Designing a minibinder against a DUF4440 domain-containing protein

How does a small protein grip a surface where oily, polar and charged side chains lie side by side? Burying the oily ones is favorable, but each polar group stripped of water needs a new partner. This is the problem that our target, a DUF4440 domain-containing protein, poses for a 94-residue minibinder.

Target sequence: MTAAQLQEHLHSLEERLLHPDREKDRKELTSLLASDFKEFCTSGRIFNINQLSHALQTSSARPATMSHFYVTALGEGAALATYHITTANSTSHHSSIWVQRNNRWQMLFHQGTIAA

Starting binder: SEEELIEALEEVAEEIEENPDEAAEIAEENEDIIDELYNLPDYLKILEEAYDEYPDEYEEAIEKSGSEATYGAGPPAFFGRFIVVLAKVLKKRR

The two are predicted to dock like this:
């Protein structure tokens, strides 16, 4: 997989996570998360895989746009994704660490920070 | 124990039902109980059973929660509204 192909792939996975209401079966989104997943939410909460999976299965549709999506390779089977999410009320800056385990890219870590 | 967790969750659920506008505050006051729930190894199966067994209550919890708990964002109020349904599933599994 080329660097450009990896960036397109991870971008598409992040878009699915941003808009879970568009999934045919939301339970499948859990497969994008590592079992040891951790998230530092913009609210200050710390989520594990169960909390994020629950939120993905139950969240309402909301207008949100992802922009400035870039991937940096961190070595074999690891990548950093950085991007912006813009809603009607705010913009936030995000980072995700993706790892390849069992021939599947899985999100290991995500953090969002509210921008001015 | 699981029995103690179920009893505690039922008390939290009753308080939320009596004071729905305070669900976030009630969840915050019971963070240790809610954390124990979310650390159950089969939590996602319990959530699936909640939809299968109590679909109307599940959907009502979604509707009343709004969009607060999303990717990278959610406050705890969202999770508190599910406690009633999840407690029923846990109690049934005994």
């Amino acid at each position: 997989m080329t660097a450009a192909q990896l960036q397109e792939h991870l971008h598409s996975l992040e878009e699915r996570l941003l808009h879970p209401d568009r999934e045919k079966d939301r339970k499948e989104l859990t497969s994008l998360l590592a079992s040891d997943f951790k998230e530092f939410c913009t609210s200050g909460r710390i989520f594990n895989i169960n909390q994020l999976s629950h939120a993905l299965q139950t969240s309402s549709a909301r207008p949100a746009t992802m922009s400035h999506f870039y991937v940096t390779a961190l070595g074999e089977g690891a990548a950093l994704a950085t991007y912006h999410i813009t809603t009607a009320n705010s913009t936030s800056h995000h980072s995700s660490i993706w790892v390849q385990r069992n021939n599947r890219w899985q999100m290991l870590f995500h953090q969002g920070t509210i921008a001015a | 124990s699981e029995e103690e967790l179920i009893e505690a969750l039922e008390e939290v659920a009753e308080e939320i039902e009596e004071n729905p506008d305070e669900a976030a505050e009630i969840a915050e006051e019971n963070e240790d109980i809610i954390d124990e729930l979310y650390n159950l190894p089969d939590y996602l199966k319990i959530l699936e059973e909640a939809y299968d067994e109590y679909p109307d209550e599940y959907e009502e919890a979604i509707e009343k929660s709004g969009s607060e708990a999303t990717y990278g964002a959610g406050p705890p109020a969202f999770f508190g509204r599910f406690i009633v349904v999840l407690a029923k599933v846990l109690k049934k599994r005994r």

Nothing here is measured: every structure and outcome comes from a computational prediction. Each step makes several swaps in the running best, initially the starting binder, so no swap is tested alone. Target residues are always labelled as such; all others are the binder's.

1. Problem: G66 grazes target S60, while F79 rests against target F47 and H54. Do G66L and F79Y strengthen the binder's hold? Solution: No, predicted binding gets weaker, and no reliable pose emerges. Added bulk at 66 or a hydroxyl at 79 could be responsible.

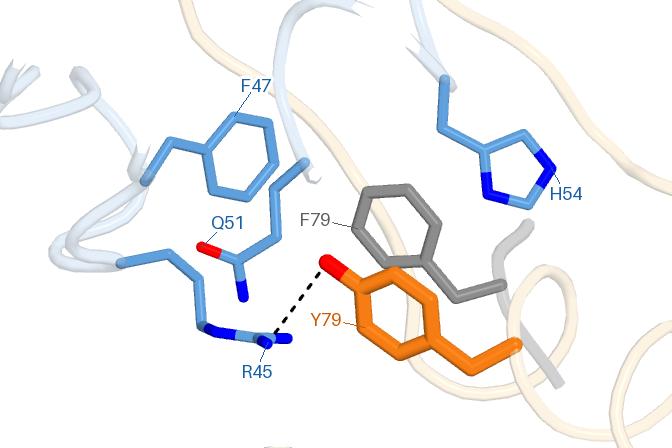
F79Y near target R45, F47, Q51 and H54, with the old side chain gray, the new one orange and target residues blue. These views use one predicted model apiece and draw its polar contacts as dashes; only those that persist from model to model count as bonds in the text.

2. Problem: E48 lies against target K27, G66 skims target S60, and A69 brushes target A55 and S59. Does binding survive E48R, G66Y and A69L intact? Solution: No, it is predicted to weaken, leaving the binder's placement uncertain. Arginine may repel the target lysine, and the larger residues may crowd the surface.

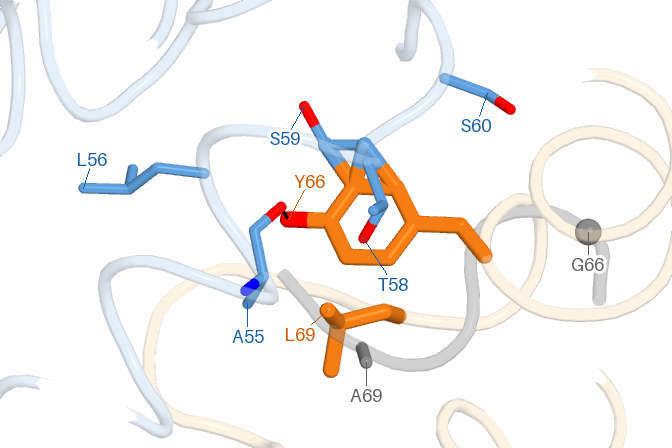
G66Y and A69L near target A55, T58, S59 and S60.

3. Problem: L47 touches target H54, and F78 covers target H54, A55 and T58. Does the L47T, F78A variant bind more tightly than the running best? Solution: No; modelled binding is weaker, without a dependable pose. Both swaps remove nonpolar surface around target H54, a plausible cost.

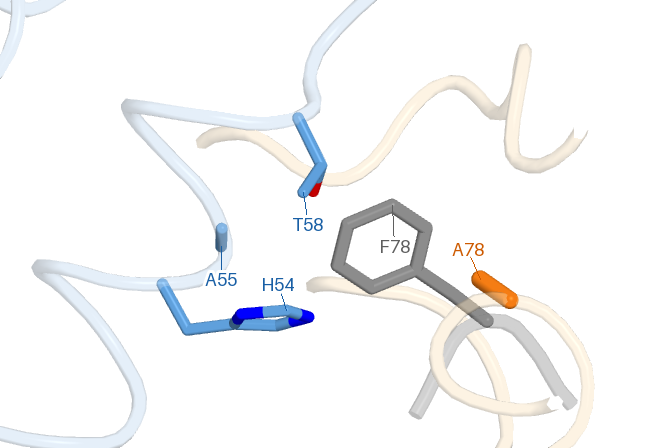
F78A beside target H54, A55 and T58.

4. Problem: G66 sits at the edge of target S60, and F82 leans on target H54 and T58. Is the G66E, F82L variant a stronger binder? Solution: No, it is predicted to be weaker, and its contacts cannot be trusted. Leucine, tyrosine and glutamate at 66 all accompany losses, hinting at limited room, though losing the F82 ring may also matter.

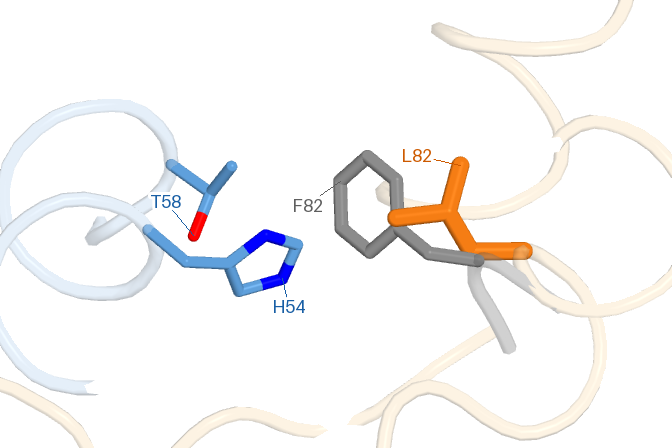
F82L beside target H54 and T58.

5. Problem: E48 contacts target K27, and the A73 backbone hydrogen-bonds to target S43. Do E48D and A73Y strengthen the hold? Solution: Yes, predicted binding strengthens greatly, and both swaps carry forward. D48 forms a salt bridge with target K27, Y73 lies against target S43, and S67 gains a backbone hydrogen bond to target S60. The shorter acid may position its charge better, while the ring may add buried surface.

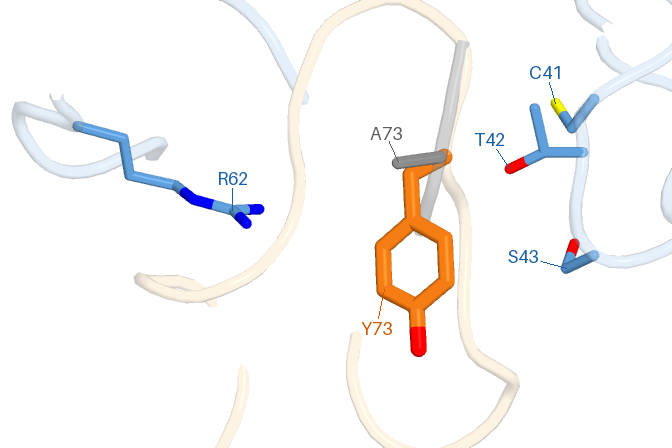
A73Y among target C41, T42, S43 and R62.

6. Problem: I62 touches target T58, while K64 and P75 have no lasting target contact. Does binding survive I62A, K64L and P75G intact? Solution: Yes, and the prediction improves, making this the running best. A62 still reaches target T58, L64 makes no steady contact, and G75 grazes target S43 and R45. A69 now meets target S59, T70 hydrogen-bonds to target R62, and Y71 trades target M107 for target L18, while S67 loses its bond. Less bulk and a freer loop may let the binder settle differently.

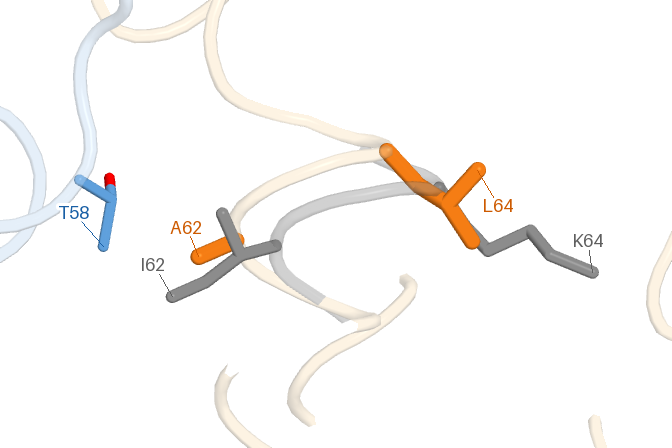
I62A and K64L with target T58.

7. Problem: Y73 holds target S43 through packing and backbone hydrogen bonds, and F79 now touches target F47 and Q51. Does the Y73E, F79W variant bind more tightly than the running best? Solution: No; computed binding is far weaker, with no credible pose. Glutamate gives up the ring's packing, and tryptophan may be too large.

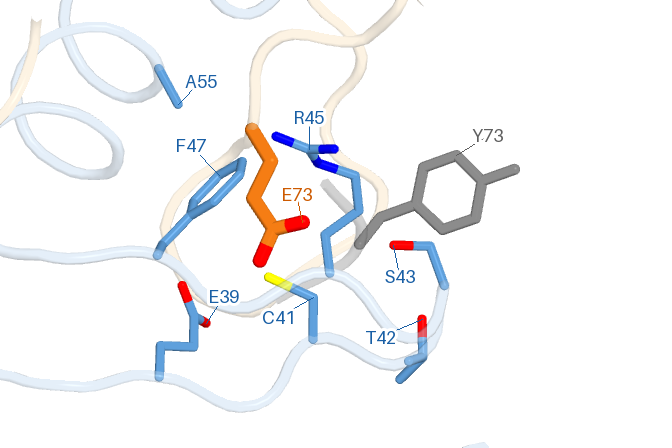
Y73E, laid onto the earlier design's pose, near target E39, T42, S43 and R45.

8. Problem: L47 meets target H54, and F79 meets target F47 and Q51. Is the L47F, F79Y variant a stronger binder? Solution: No, it is predicted to be much weaker, and cannot be placed reliably. F79Y also features in step 1, suggesting a cost for burying its hydroxyl, although a ring at binder position 47 could also clash.

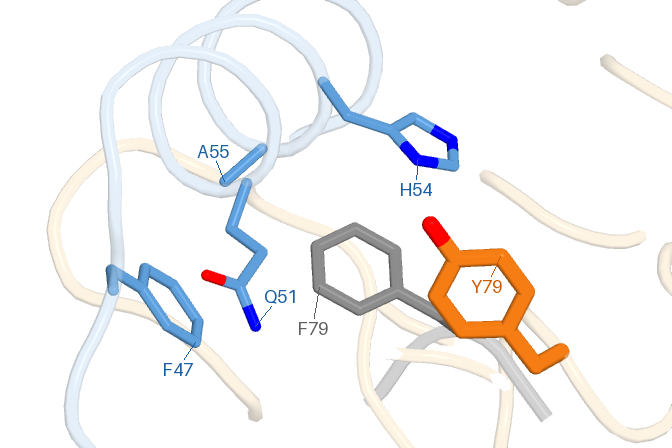
F79Y, laid onto the earlier design's pose, near target F47, Q51, H54 and A55.

9. Problem: T70 touches and hydrogen-bonds to target R62, while F78 rests on target H54 and A55. Do T70G and F78A strengthen the hold? Solution: Yes, modelled binding strengthens, and both swaps are kept. G70 only brushes target S59 and R62, and A78 has no steady partner. Y71 regains target M107 and F79 gains target A55, though Y38 loses its packing against target N50 and its contacts with target H54. Trimming may help Y71 and F79 seat themselves. The loss in step 3 may therefore reflect L47T or the different surrounding sequence.

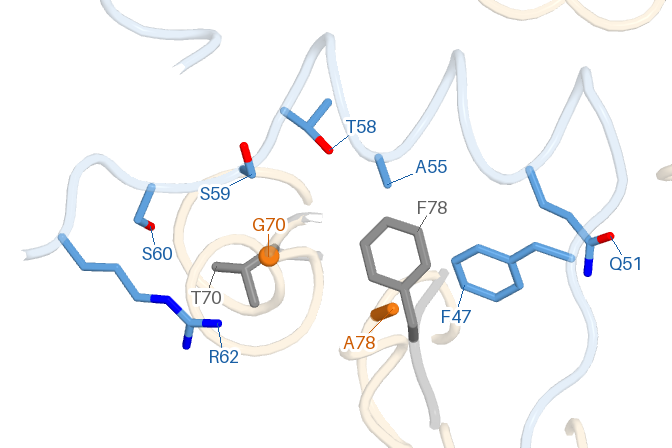
F78A and T70G near target A55, T58, S59 and R62.

10. Problem: L44 lies against target N50 and S53, the G74 backbone hydrogen-bonds to target S43 and R45, and P76 skims target R45. Does binding survive L44E, G74F and P76A intact? Solution: No, it weakens sharply in the prediction, with no trustworthy pose. A charge at 44 may spoil packing, and replacing glycine and proline may distort the loop.

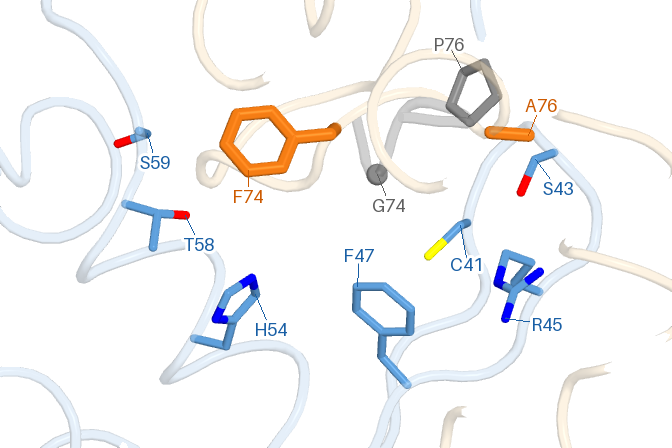
G74F and P76A near target C41, S43, R45 and F47.

11. Problem: E28 forms a salt bridge with target R45, and F79 nestles among target F47, Q51, H54 and A55. Does the E28K, F79Q variant bind more tightly than the running best? Solution: No; predicted binding is far weaker. K28 has no steady partner, and Q79 merely grazes target R45. The binder shifts: Y73 gains target F47, but G66 loses its backbone bond to target S60, and A69 leaves target A55 and S59. Removing the charge pair, the ring or both probably unseats it.

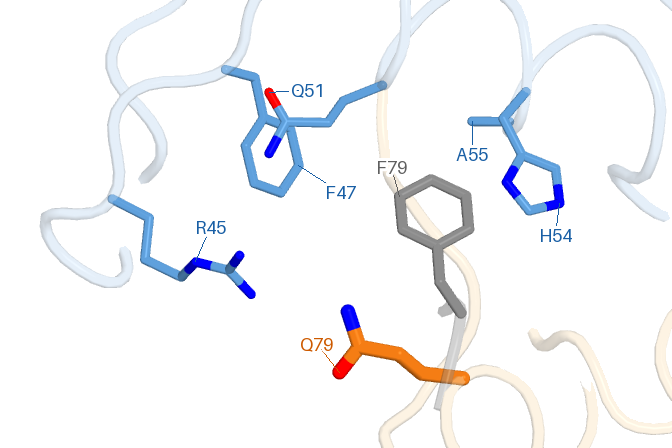
F79Q among target R45, F47, Q51, H54 and A55.

12. Problem: E28 and F79 start with those same partners, while Y38 touches target Q51 and makes backbone hydrogen bonds to target N48 and N50. Is the E28L, Y38F, F79I variant a stronger binder? Solution: No, it is computed to be much weaker. F38 keeps the backbone bonds and lies against target N50, Q51 and H54, but L28 loses the salt bridge and I79 only brushes target R45. The binder shifts again, shedding the same G66 and A69 contacts. This resemblance points toward positions 28 and 79 more than 38.

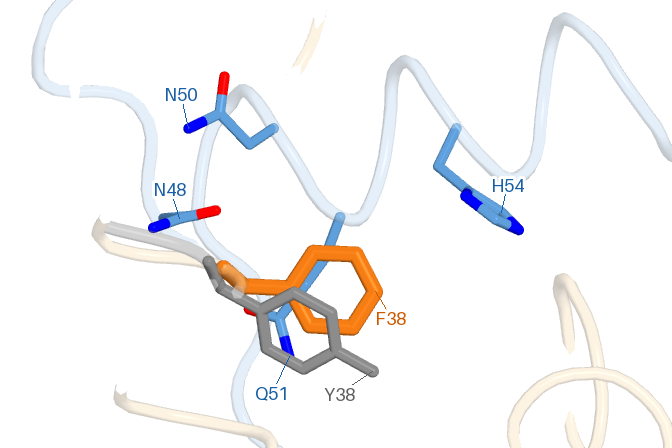
Y38F beside target N48, N50, Q51 and H54.

13. Problem: Y71 sits among target L17, L18, L52, M107 and H110 and hydrogen-bonds to target E14 and Y83; F82 covers target H54 and T58. Do Y71F and F82I strengthen the hold? Solution: No, predicted binding gets far weaker, and the pose is unresolved. Without the tyrosine hydroxyl, polar groups in the pocket may go unsatisfied, and isoleucine may be a poor substitute for a flat ring.

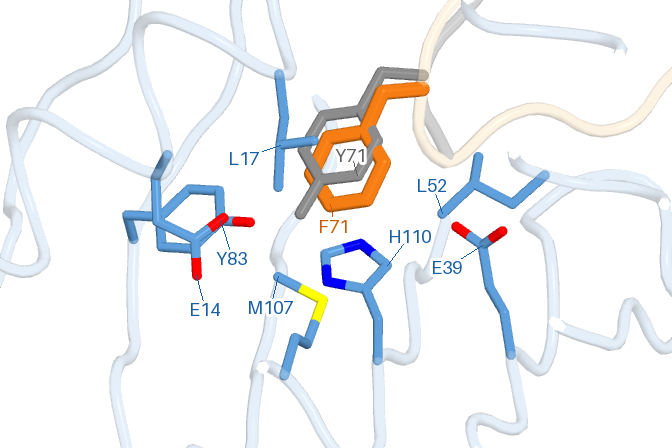
Y71F among target E14, L17, L52, Y83, M107 and H110.

14. Problem: Y38 contacts target N48, N50 and Q51, and D48 pairs with target K27. Does binding survive Y38I and D48E intact? Solution: No, modelled binding weakens greatly, with no convincing placement. Branched isoleucine may disturb the backbone bonds, and the longer acid may misplace its charge.

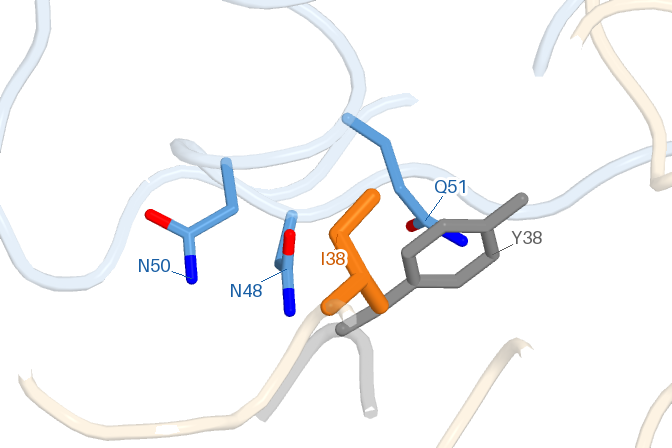
Y38I beside target N48, N50 and Q51.

15. Problem: N39 hydrogen-bonds to target N48, L44 touches target N50 and S53, and Y71 fills the pocket by target E14 and Y83. Does the N39H, L44H, Y71S variant bind more tightly than the running best? Solution: No; binding is expected to be far weaker, and no reliable contacts can be read. Serine probably leaves the pocket largely empty, though either histidine could contribute.

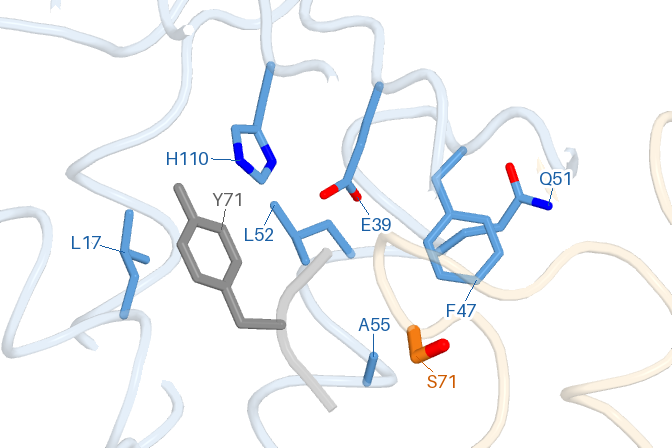
Y71S, laid onto the earlier design's pose, near target L17, E39, L52 and H110.

16. Problem: D48 pairs with target K27, and Y71 hydrogen-bonds to target E14 and Y83 within its pocket. Is the D48E, Y71L variant a stronger binder? Solution: No, it is predicted to be much weaker. E48 makes no lasting contact. L71 still touches target L17, L52 and H110, but loses the hydrogen bonds along with target L18 and M107. Keeping the charge at 48 and a hydrophobic group at 71 is apparently not enough without the right geometry.

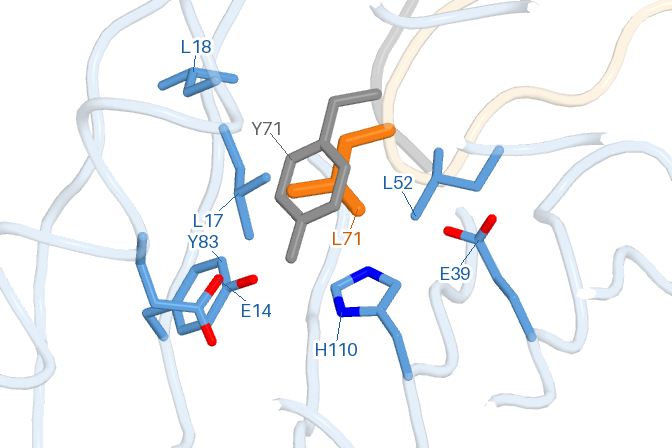
Y71L among target E14, L17, L18, L52, Y83 and H110.

The best design overall comes from step 9. It carries E48D, I62A, K64L, T70G, A73Y, P75G and F78A, has a confidently modelled interface, and is predicted to bind far better than the start.

Final binder: SEEELIEALEEVAEEIEENPDEAAEIAEENEDIIDELYNLPDYLKILDEAYDEYPDEYEEAAELSGSEAGYGYGGPAAFGRFIVVLAKVLKKRR

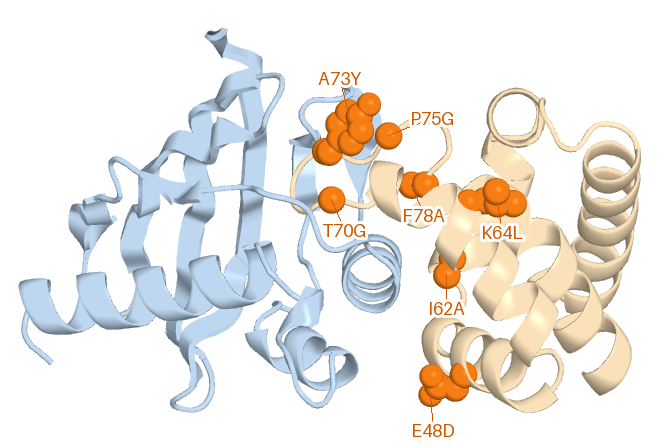
The final complex, with the target pale blue, the binder pale orange and side chains that differ from the start as orange spheres.

What, then, does this target want? Allowing for the grouped swaps, the predictions favor tyrosine at 71, with a ring for the nonpolar pocket and a hydroxyl for target E14 and Y83. They favor phenylalanine at 79 against target F47, Q51, H54 and A55, with Y38, Y43, L44, L47 and F82 packing along the helix that bears target H54. Acids suit the target's positive charges: aspartate at 48 for target K27, and glutamate at 28 for target R45.

The predictions also favor a glycine-rich loop, with tyrosine at 73, whose backbone at 72–75 hydrogen-bonds to target E39, T42, S43 and R45, together with small residues at 62, 66, 69, 70 and 78. They argue against replacing Y71 or F79 even with close relatives, enlarging G66 or G74, putting polar side chains at 44, and lengthening the acid at 48 or reversing its charge.